Editing a minibinder against acetolactate synthase

The most distinctive residue at this site on acetolactate synthase, from a Planctomycetaceae bacterium, is an arginine that puts a positive charge among the valines and phenylalanines of a beta sheet. The binder facing it is a 63-residue miniprotein. All the structures here are models, and the effects on binding are estimates that no experiment has tested.

Target sequence: MPSSWDEDSAVGPATSRGRDWPCLRQFVIFLENRVGSLHDLLRRVERDDLRIVALSIVDSSDCAVARVIVDHYERAQELLRFSGMHFFETDVIGLLLPRVEQPHTAVLGSMMSAELNVQYVYPMLYRRGGRGSIALYATETEEVLRVVRERGLELVTEDDLIHLDEFG

Starting binder: MFIVFKVSFQGEDKAALLLIDEDGFAYEVLYDLKKEEIVMVNDSEADKEELKKAIEEYLEENR

This is the structural model for those sequences.
Amino acid sequence: MPSSWDEDSAVGPATSRGRDWPCLRQFVIFLENRVGSLHDLLRRVERDDLRIVALSIVDSSDCAVARVIVDHYERAQELLRFSGMHFFETDVIGLLLPRVEQPHTAVLGSMMSAELNVQYVYPMLYRRGGRGSIALYATETEEVLRVVRERGLELVTEDDLIHLDEFG
Amino acid sequence: MFIVFKVSFQGEDKAALLLIDEDGFAYEVLYDLKKEEIVMVNDSEADKEELKKAIEEYLEENR
């Protein structure tokens, strides 16, 4: 392949079978650290046509930060933008847990062996063939993706999350 | 020392930022652009003065 194809530019709309950007998109939402803030978020996000696939809360003395992955990214993005909530979006890597006795250890051990810093992981509701899945965040995303590919770990993509609704 | 890894402007009033320290730890920050203050940070033990300095330096360089 020509080296000119290594650009990190935005993915075009017609790359249906090409390997574009394999990450999931996570919302990082800032909540006031008060009773009911998380519940208010959940009421705004959970709808008949929008489901939370993964949720992680980091609580500090000043605020709570909610990390959210949904089945329909653009729907949630629109909803959050009009809600007045403060948030940003970041890439996370969705991984299907391997069929081994200690699957979390196997995944995290692979990253540690490659000297990659994993900031956090949290479970996702997505399952395939009895295998659970996790969202993994690391600042060295491209290096993590390389390890995933080299170790034969399986990615969970945004397309997989959309199909979750089809089976539910 | 902190590096601004990602910024999302929330209109003219706020910026939501992701900063990374030299050990690779990530800090999720909400910054008030008009008051020039950190409003929220995901780690109460974070060095808010150093985070603020890094944010302001970034904003001056990327105005």

The binder meets the target mainly through four strands. Strand 1 hydrogen-bonds to the backbone of target Phe87 and Glu89. Strand 2 covers target Phe88, strand 3 reaches the target's arginine, Arg67, and strand 4 lies by target Phe30 and Cys63. Each round edits the baseline, meaning the best design so far, and is judged against it.

Round 1 makes K48R in the binder's helix, where Lys48 forms a salt bridge with target Asp62. Predicted binding is about the same, so the baseline stays. Arg48 makes the same bridge, which suggests that either positive side chain can serve here.

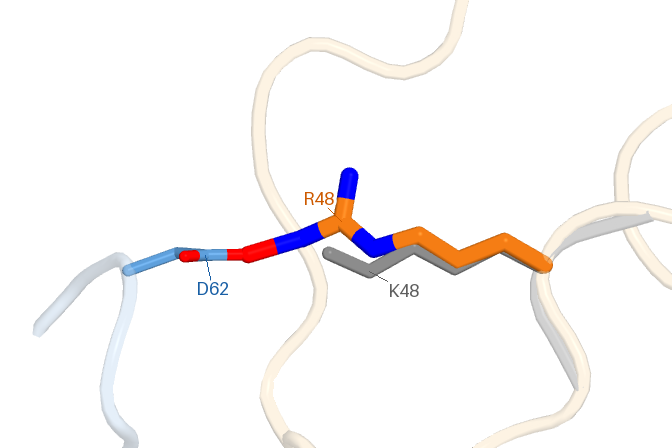
K48R beside target Asp62, with the old binder laid onto the new pose, the old side chain gray, the new one orange and the target blue. The close-ups each come from a single predicted structure, whose polar contacts are dashed; the text follows the consensus of the predictions, so the two can differ.

Round 2 pairs I20F with E28G. Binder Ile20, on strand 2, rests against target Thr139, while Glu28, on strand 3, touches target Val28, Phe30 and Phe88 and forms a salt bridge with Arg67. The pair is predicted to impair binding and is dropped. No reliable pose emerges. Removing the charged side chain is a plausible cause, though the bulkier Phe20 may contribute.

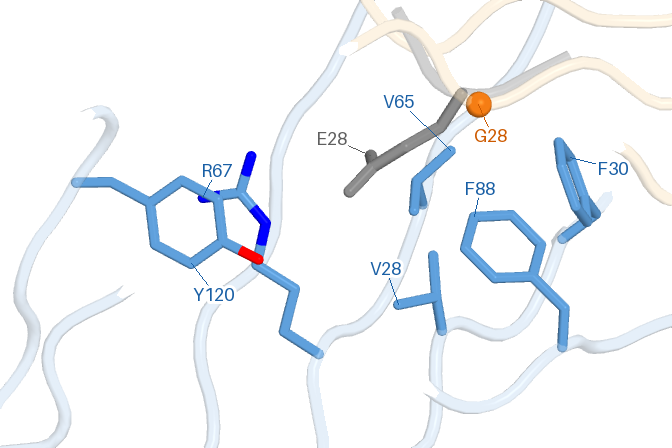
E28G with target Val28, Phe30, Arg67 and Phe88.

Round 3 tries F25L on strand 3, where Phe25 only grazes target Gln119. Predicted binding is essentially unchanged, and the edit is not kept. Leu25 is just as peripheral, so this side chain probably adds little to the interface.

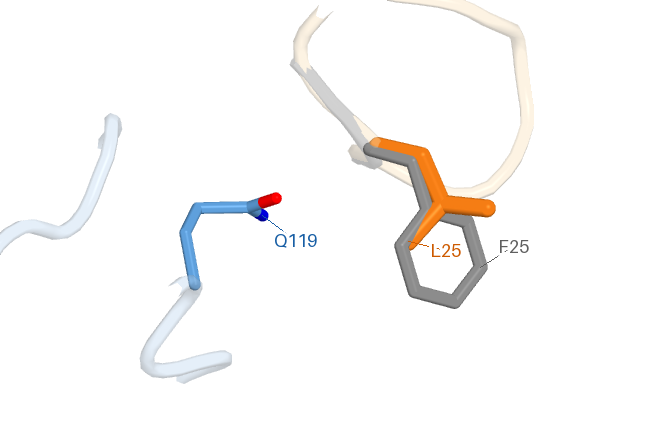
F25L near target Gln119.

Round 4 combines K6S and M40Y. On strand 1, Lys6 lies against target Glu89 and hydrogen-bonds to its backbone; on strand 4, Met40 contacts target Phe30, Leu31, Glu32 and Cys63. Predicted binding holds level, leaving the baseline in place. The binder shifts, with Tyr40 against target Phe30, Ser60, Cys63 and Val65, and Ser6 hardly reaching the target. Binder Ser8 gains a hydrogen bond to the backbone of target Phe87 while Gly24 loses one to target Gln119, so gains and losses may cancel.

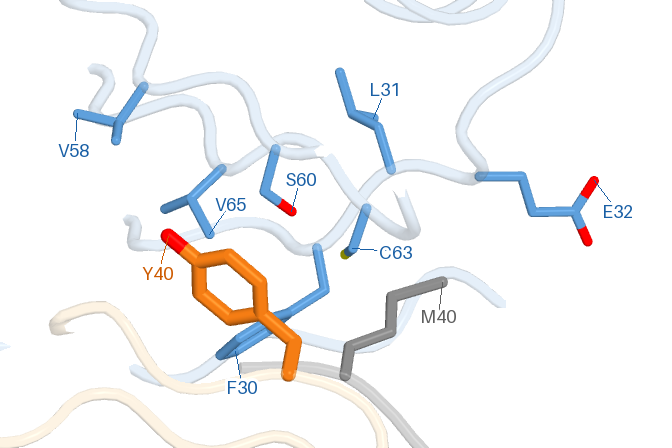
M40Y among target Phe30, Ser60, Cys63 and Val65.

In round 5, I20Y replaces the isoleucine next to target Thr139. There is no clear change in predicted binding, and Ile20 stays. Tyr20 keeps that contact and hydrogen-bonds to target Tyr137, and the backbone of binder Gly24 bonds to target Thr139. These new bonds may only repay the cost of displacing water.

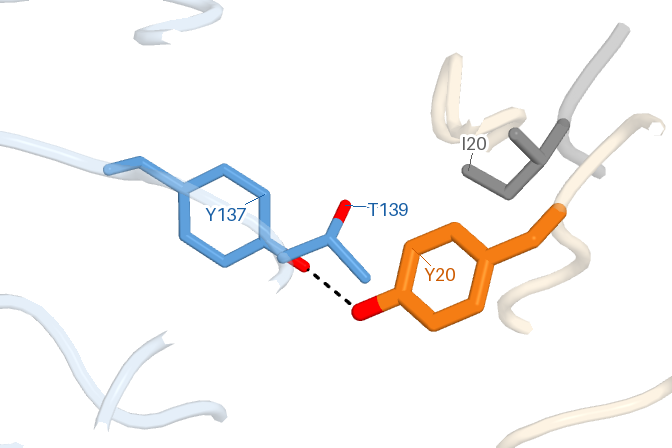
I20Y with target Tyr137 and Thr139.

Round 6 makes Q10N and G11Q on strand 1. Gln10 touches target His86 and hydrogen-bonds to the backbone of Phe87, while Gly11 has no consistent partner. Predicted binding is stronger, and both edits enter the baseline. Asn10 now sits against target Phe87, Gln11 reaches target Gly84, and binder Ala16 gains contact with target Phe30 and Phe87, although a few contacts elsewhere go. The strand may fit the target's loop more closely, but neither edit can be credited alone.

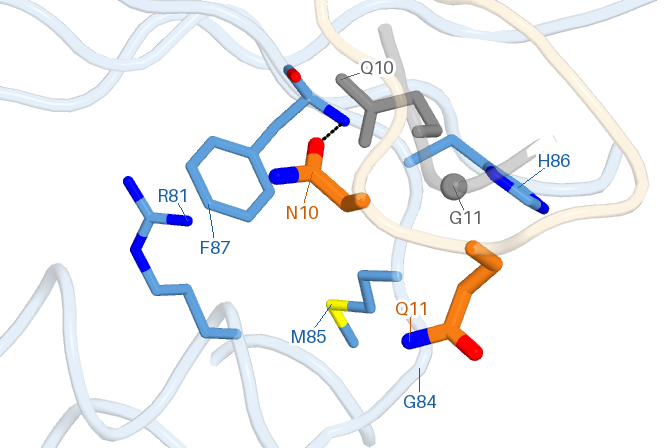
Q10N and G11Q alongside target Gly84, His86 and Phe87.

Round 7 brings L30K and V39S. Leu30, on strand 3, leans on target Phe30 and His86, and Val39, on strand 4, just brushes target Asp62. Together they are predicted to impair binding and are set aside. The variant cannot be placed with confidence. Lysine's charge probably suits the aromatic patch poorly, and trading valine for serine could also loosen the binder's sheet.

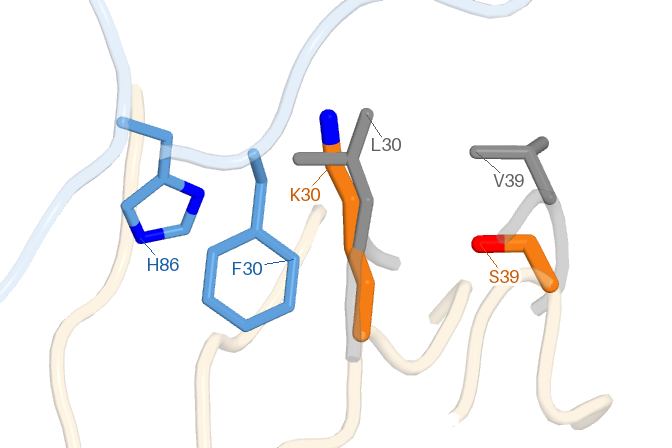
L30K and V39S with target Phe30 and His86.

Round 8 tests S8G on strand 1, where Ser8 touches target Phe88 and hydrogen-bonds to the backbone of Phe87. Predicted binding is much weaker, so serine stays. There is no dependable pose to inspect, but glycine both removes the side chain and makes the backbone more flexible, which could unsettle a strand lying along the target.

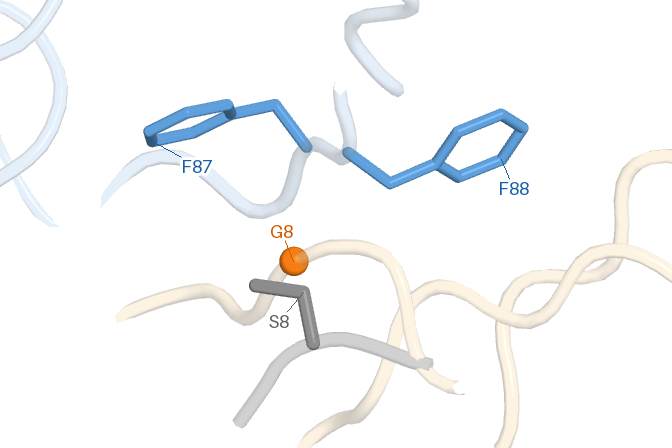
S8G laid onto the earlier design's pose, by target Phe87 and Phe88.

Round 9 joins A16I to A26K. Ala16, on strand 2, nestles against target Phe30, Phe87 and Phe88. Ala26, on strand 3, touches target Tyr137 and bonds through its backbone to target Gln119. The combination is predicted to impair binding severely and is discarded. Modeling gives no trustworthy complex. Isoleucine may be too large for the space among the rings, although the lysine could also be responsible.

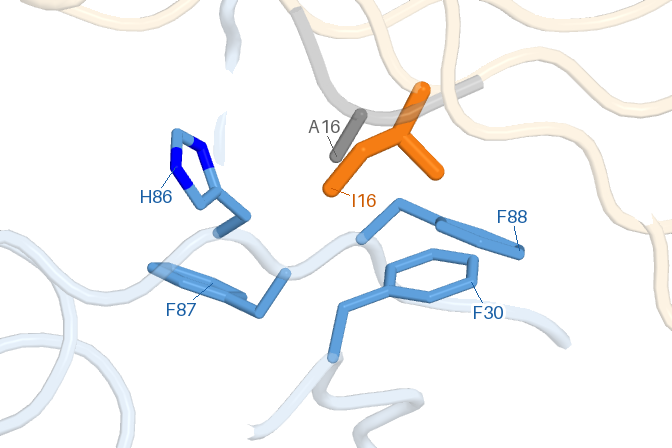
A16I among target Phe30, His86, Phe87 and Phe88.

Round 10 makes E28Q, changing the glutamate that pairs with target Arg67 and touches Val28, Phe30 and Phe88. Predicted binding is far weaker, and the edit is rejected. No convincing pose is found. Since glutamine is nearly the same size as glutamate but neutral, the likely loss is the negative charge facing the arginine.

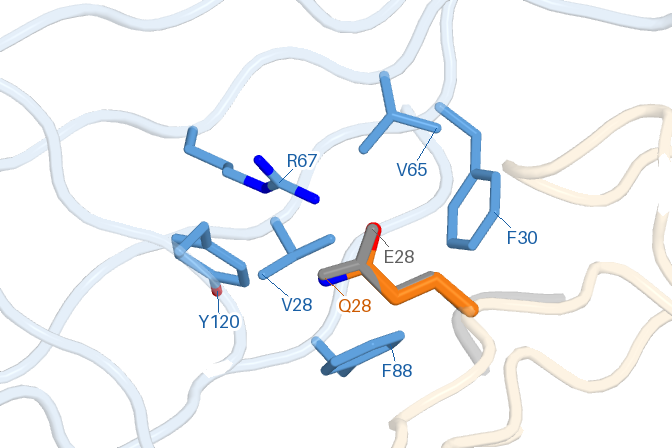
E28Q with target Arg67, Val28, Phe30 and Phe88.

Round 11 returns to K48R, now on the baseline carrying Asn10 and Gln11, where Lys48 still bridges to target Asp62. The edit is predicted to improve binding and is carried forward. In this model Arg48 has no persistent target contact, and binder Ser8 and Ala16 each lose some packing. The contacts do not explain the gain, or why it differs from round 1.

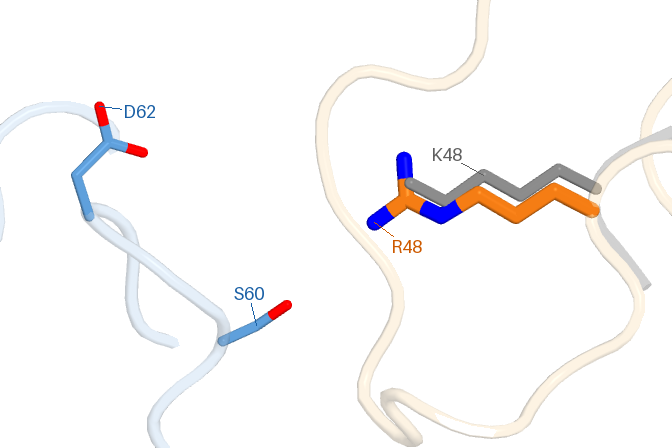
K48R near target Ser60 and Asp62.

Round 12 tries E28D, shortening the acid that meets target Arg67, Val28, Phe30 and Phe88. Predicted binding is much stronger, and Asp28 joins the baseline. It keeps the salt bridge and those neighbors and adds target Val65. Binder Phe5 reaches target Thr139 and the Gln11 backbone bonds to target His86, while binder Ser8 and Gly24 lose hydrogen bonds. The shorter side chain plausibly lets the sheets settle together better while keeping the charges paired.

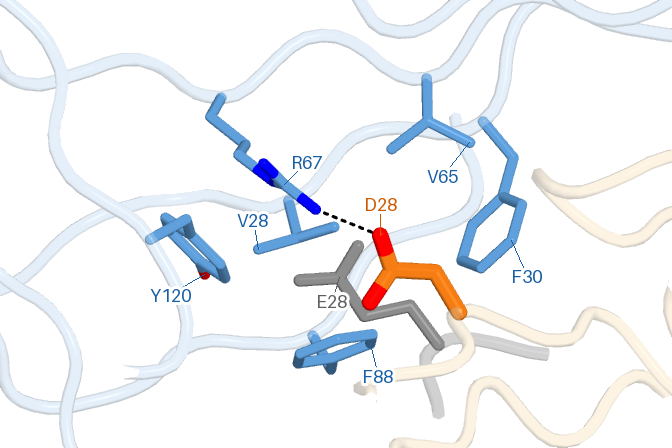
E28D with target Arg67, Val65, Phe30 and Phe88.

Round 13 places N42H in the loop after strand 4, where Asn42 contacts target Val58 and Val65. This is predicted to impair binding greatly, so asparagine remains. His42 retains both contacts and even adds a backbone hydrogen bond to target Ser60. The ring may fit awkwardly, but the contacts themselves offer no explanation.

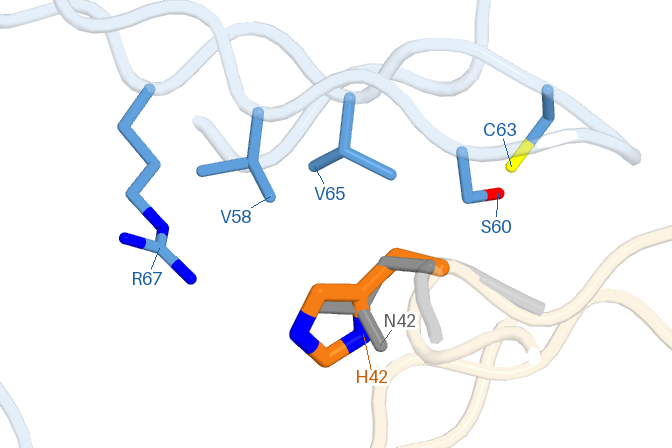
N42H beside target Val58, Ser60 and Val65.

Round 14 combines F5L and L18F. Phe5, on strand 1, touches target Thr139, and Leu18, on strand 2, lies against target Phe88 and Tyr137. Predicted binding weakens sharply, and neither edit is kept. The binder's placement becomes uncertain. A ring at position 18 could crowd the target's aromatics, or losing Phe5 could disturb packing, and this round cannot separate the two.

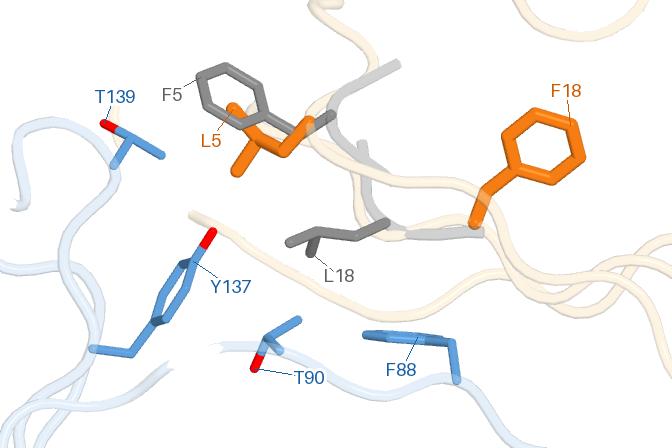
F5L and L18F laid onto the earlier design's pose, with target Phe88, Tyr137 and Thr139.

Round 15 makes D28E and Y31F on strand 3. Asp28 pairs with target Arg67 amid Val28, Phe30, Val65 and Phe88, whereas binder Tyr31 has no regular target contact. Predicted binding is much weaker, and the baseline stands. Glu28 keeps the bridge but loses target Val65, Phe31 stays out of contact, and the Phe5 and Gln11 interactions gained in round 12 disappear. This fits a preference for the shorter acid, though Y31F is not tested alone.

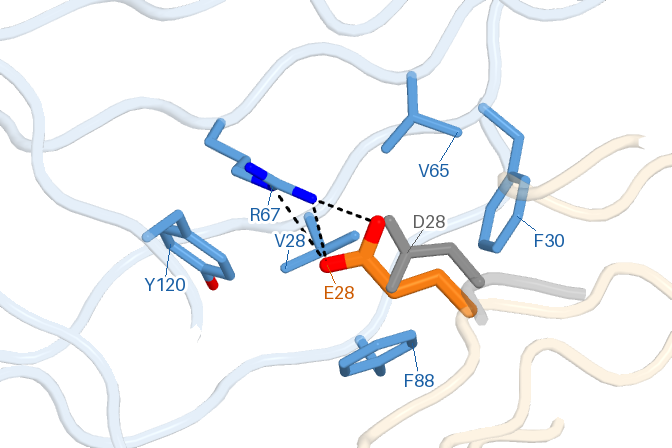
D28E with target Val28, Phe30, Val65 and Arg67.

Round 16 couples M40A with N42H. Met40 spans target Phe30, Leu31, Glu32 and Cys63, and Asn42 meets target Val58 and Val65. The pair is predicted to impair binding heavily and is dropped. Ala40 reaches only target Cys63, while His42 keeps both valines. Lost packing may hurt, but N42H already carries a large penalty by itself, so alanine's share is unknown.

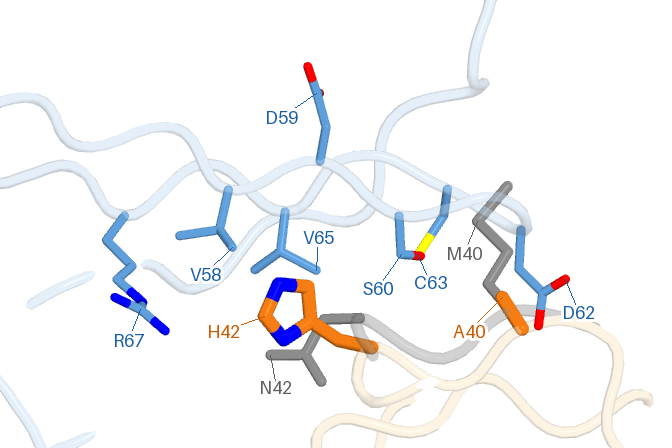
M40A and N42H near target Val58, Cys63 and Val65.

Round 17 repeats S8G on the current baseline, where Ser8 touches target Phe88 without its earlier hydrogen bond. Again predicted binding is far weaker, and serine is retained. Gly8 only skims target Phe87 and Phe88, and binder Lys6 and Asn10 lose their bonds to the target backbone. Losses on both sides of the edit support the idea that glycine loosens the whole strand.

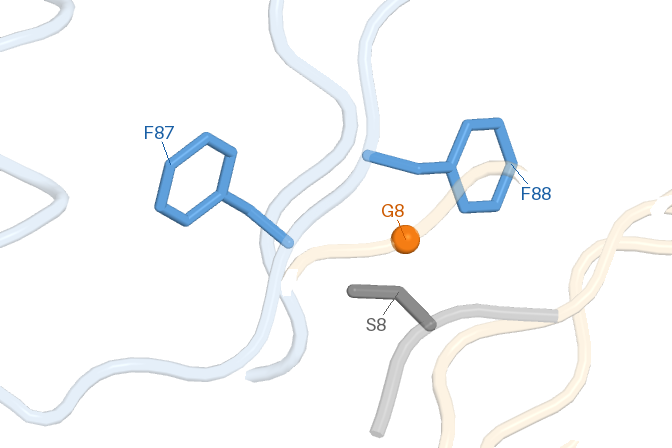
S8G beside target Phe87 and Phe88.

Round 18 makes M40V and V41Y on strand 4. Met40 covers target Phe30, Leu31, Glu32 and Cys63, and the Val41 backbone hydrogen-bonds to target Ser60. A large drop in predicted binding leaves the baseline as it is. Val40 holds only target Phe30 and Cys63, and Tyr41 loses the bond, scarcely meeting Ser60. Either the shorter reach or the missing bond could be to blame.

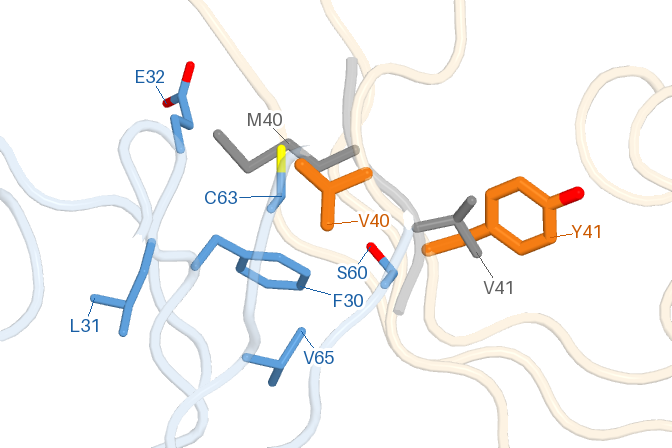
M40V and V41Y with target Phe30, Leu31, Glu32, Ser60 and Cys63.

Round 19 tests N10K, where Asn10 rests on target His86 and hydrogen-bonds to the backbone of Phe87. The edit is predicted to impair binding substantially and is not adopted. Lys10 touches target Phe87 but makes neither of the old interactions, and binder Ala16 loses its contact with that residue. A long, positive side chain seems to fit here less well than a compact amide.

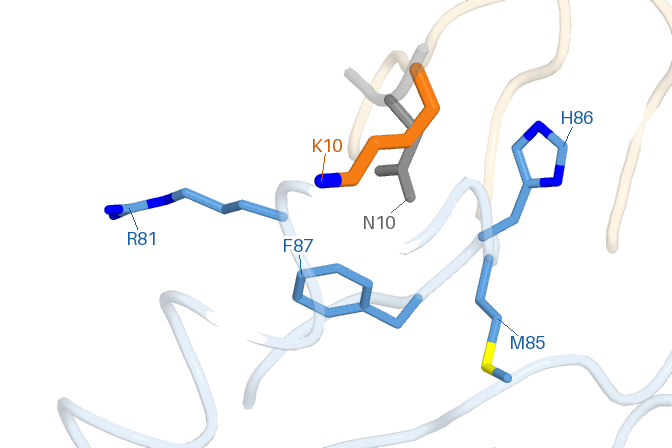
N10K near target Arg81, Met85, His86 and Phe87.

The best design overall comes from round 12 and carries Q10N, G11Q, E28D and K48R. Its interface is modeled with confidence, and its predicted binding is much stronger than that of the starting binder.

Final binder: MFIVFKVSFNQEDKAALLLIDEDGFAYDVLYDLKKEEIVMVNDSEADREELKKAIEEYLEENR

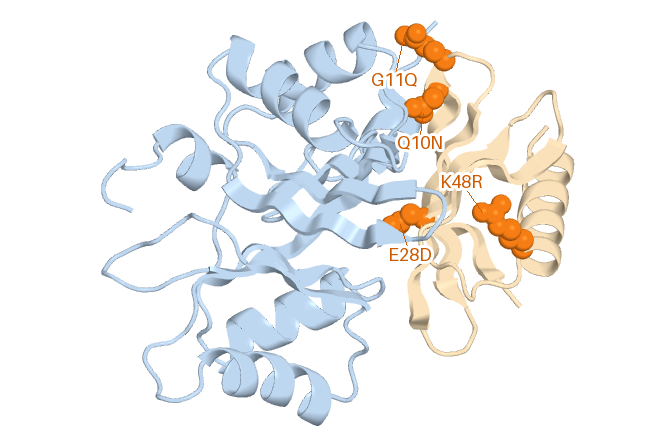
The final complex, with the target pale blue, the binder pale orange and the side chains that differ from the start as orange spheres.

What the predictions favor most clearly is a short acid at binder position 28, paired with target Arg67 and tucked against Val28, Phe30, Val65 and Phe88. Aspartate does much better than glutamate, and neutral glutamine much worse. Around it, the favored design covers the target's aromatic patch with a small Ala16 and nonpolar Leu18 and Leu30. Position 40 appears to suit a long or large side chain, with methionine retained and tyrosine tolerated. Extra bulk at 16 or 18, a charge at 30 and a short residue at 40 all look risky, though that evidence comes from paired edits.

Along the target's stretch from His86 to Glu89, the models favor a well-ordered strand 1 with Ser8 and the amide pair Asn10 and Gln11, and they disfavor glycine at 8 and lysine at 10. On the other flank, they favor keeping the Val41 backbone bond to target Ser60, asparagine over histidine at 42, and arginine at 48, which bridges to target Asp62 in the final model but helps in only one of the two backgrounds tried. Positions 20 and 25 accept tyrosine and leucine, respectively, with no predicted gain.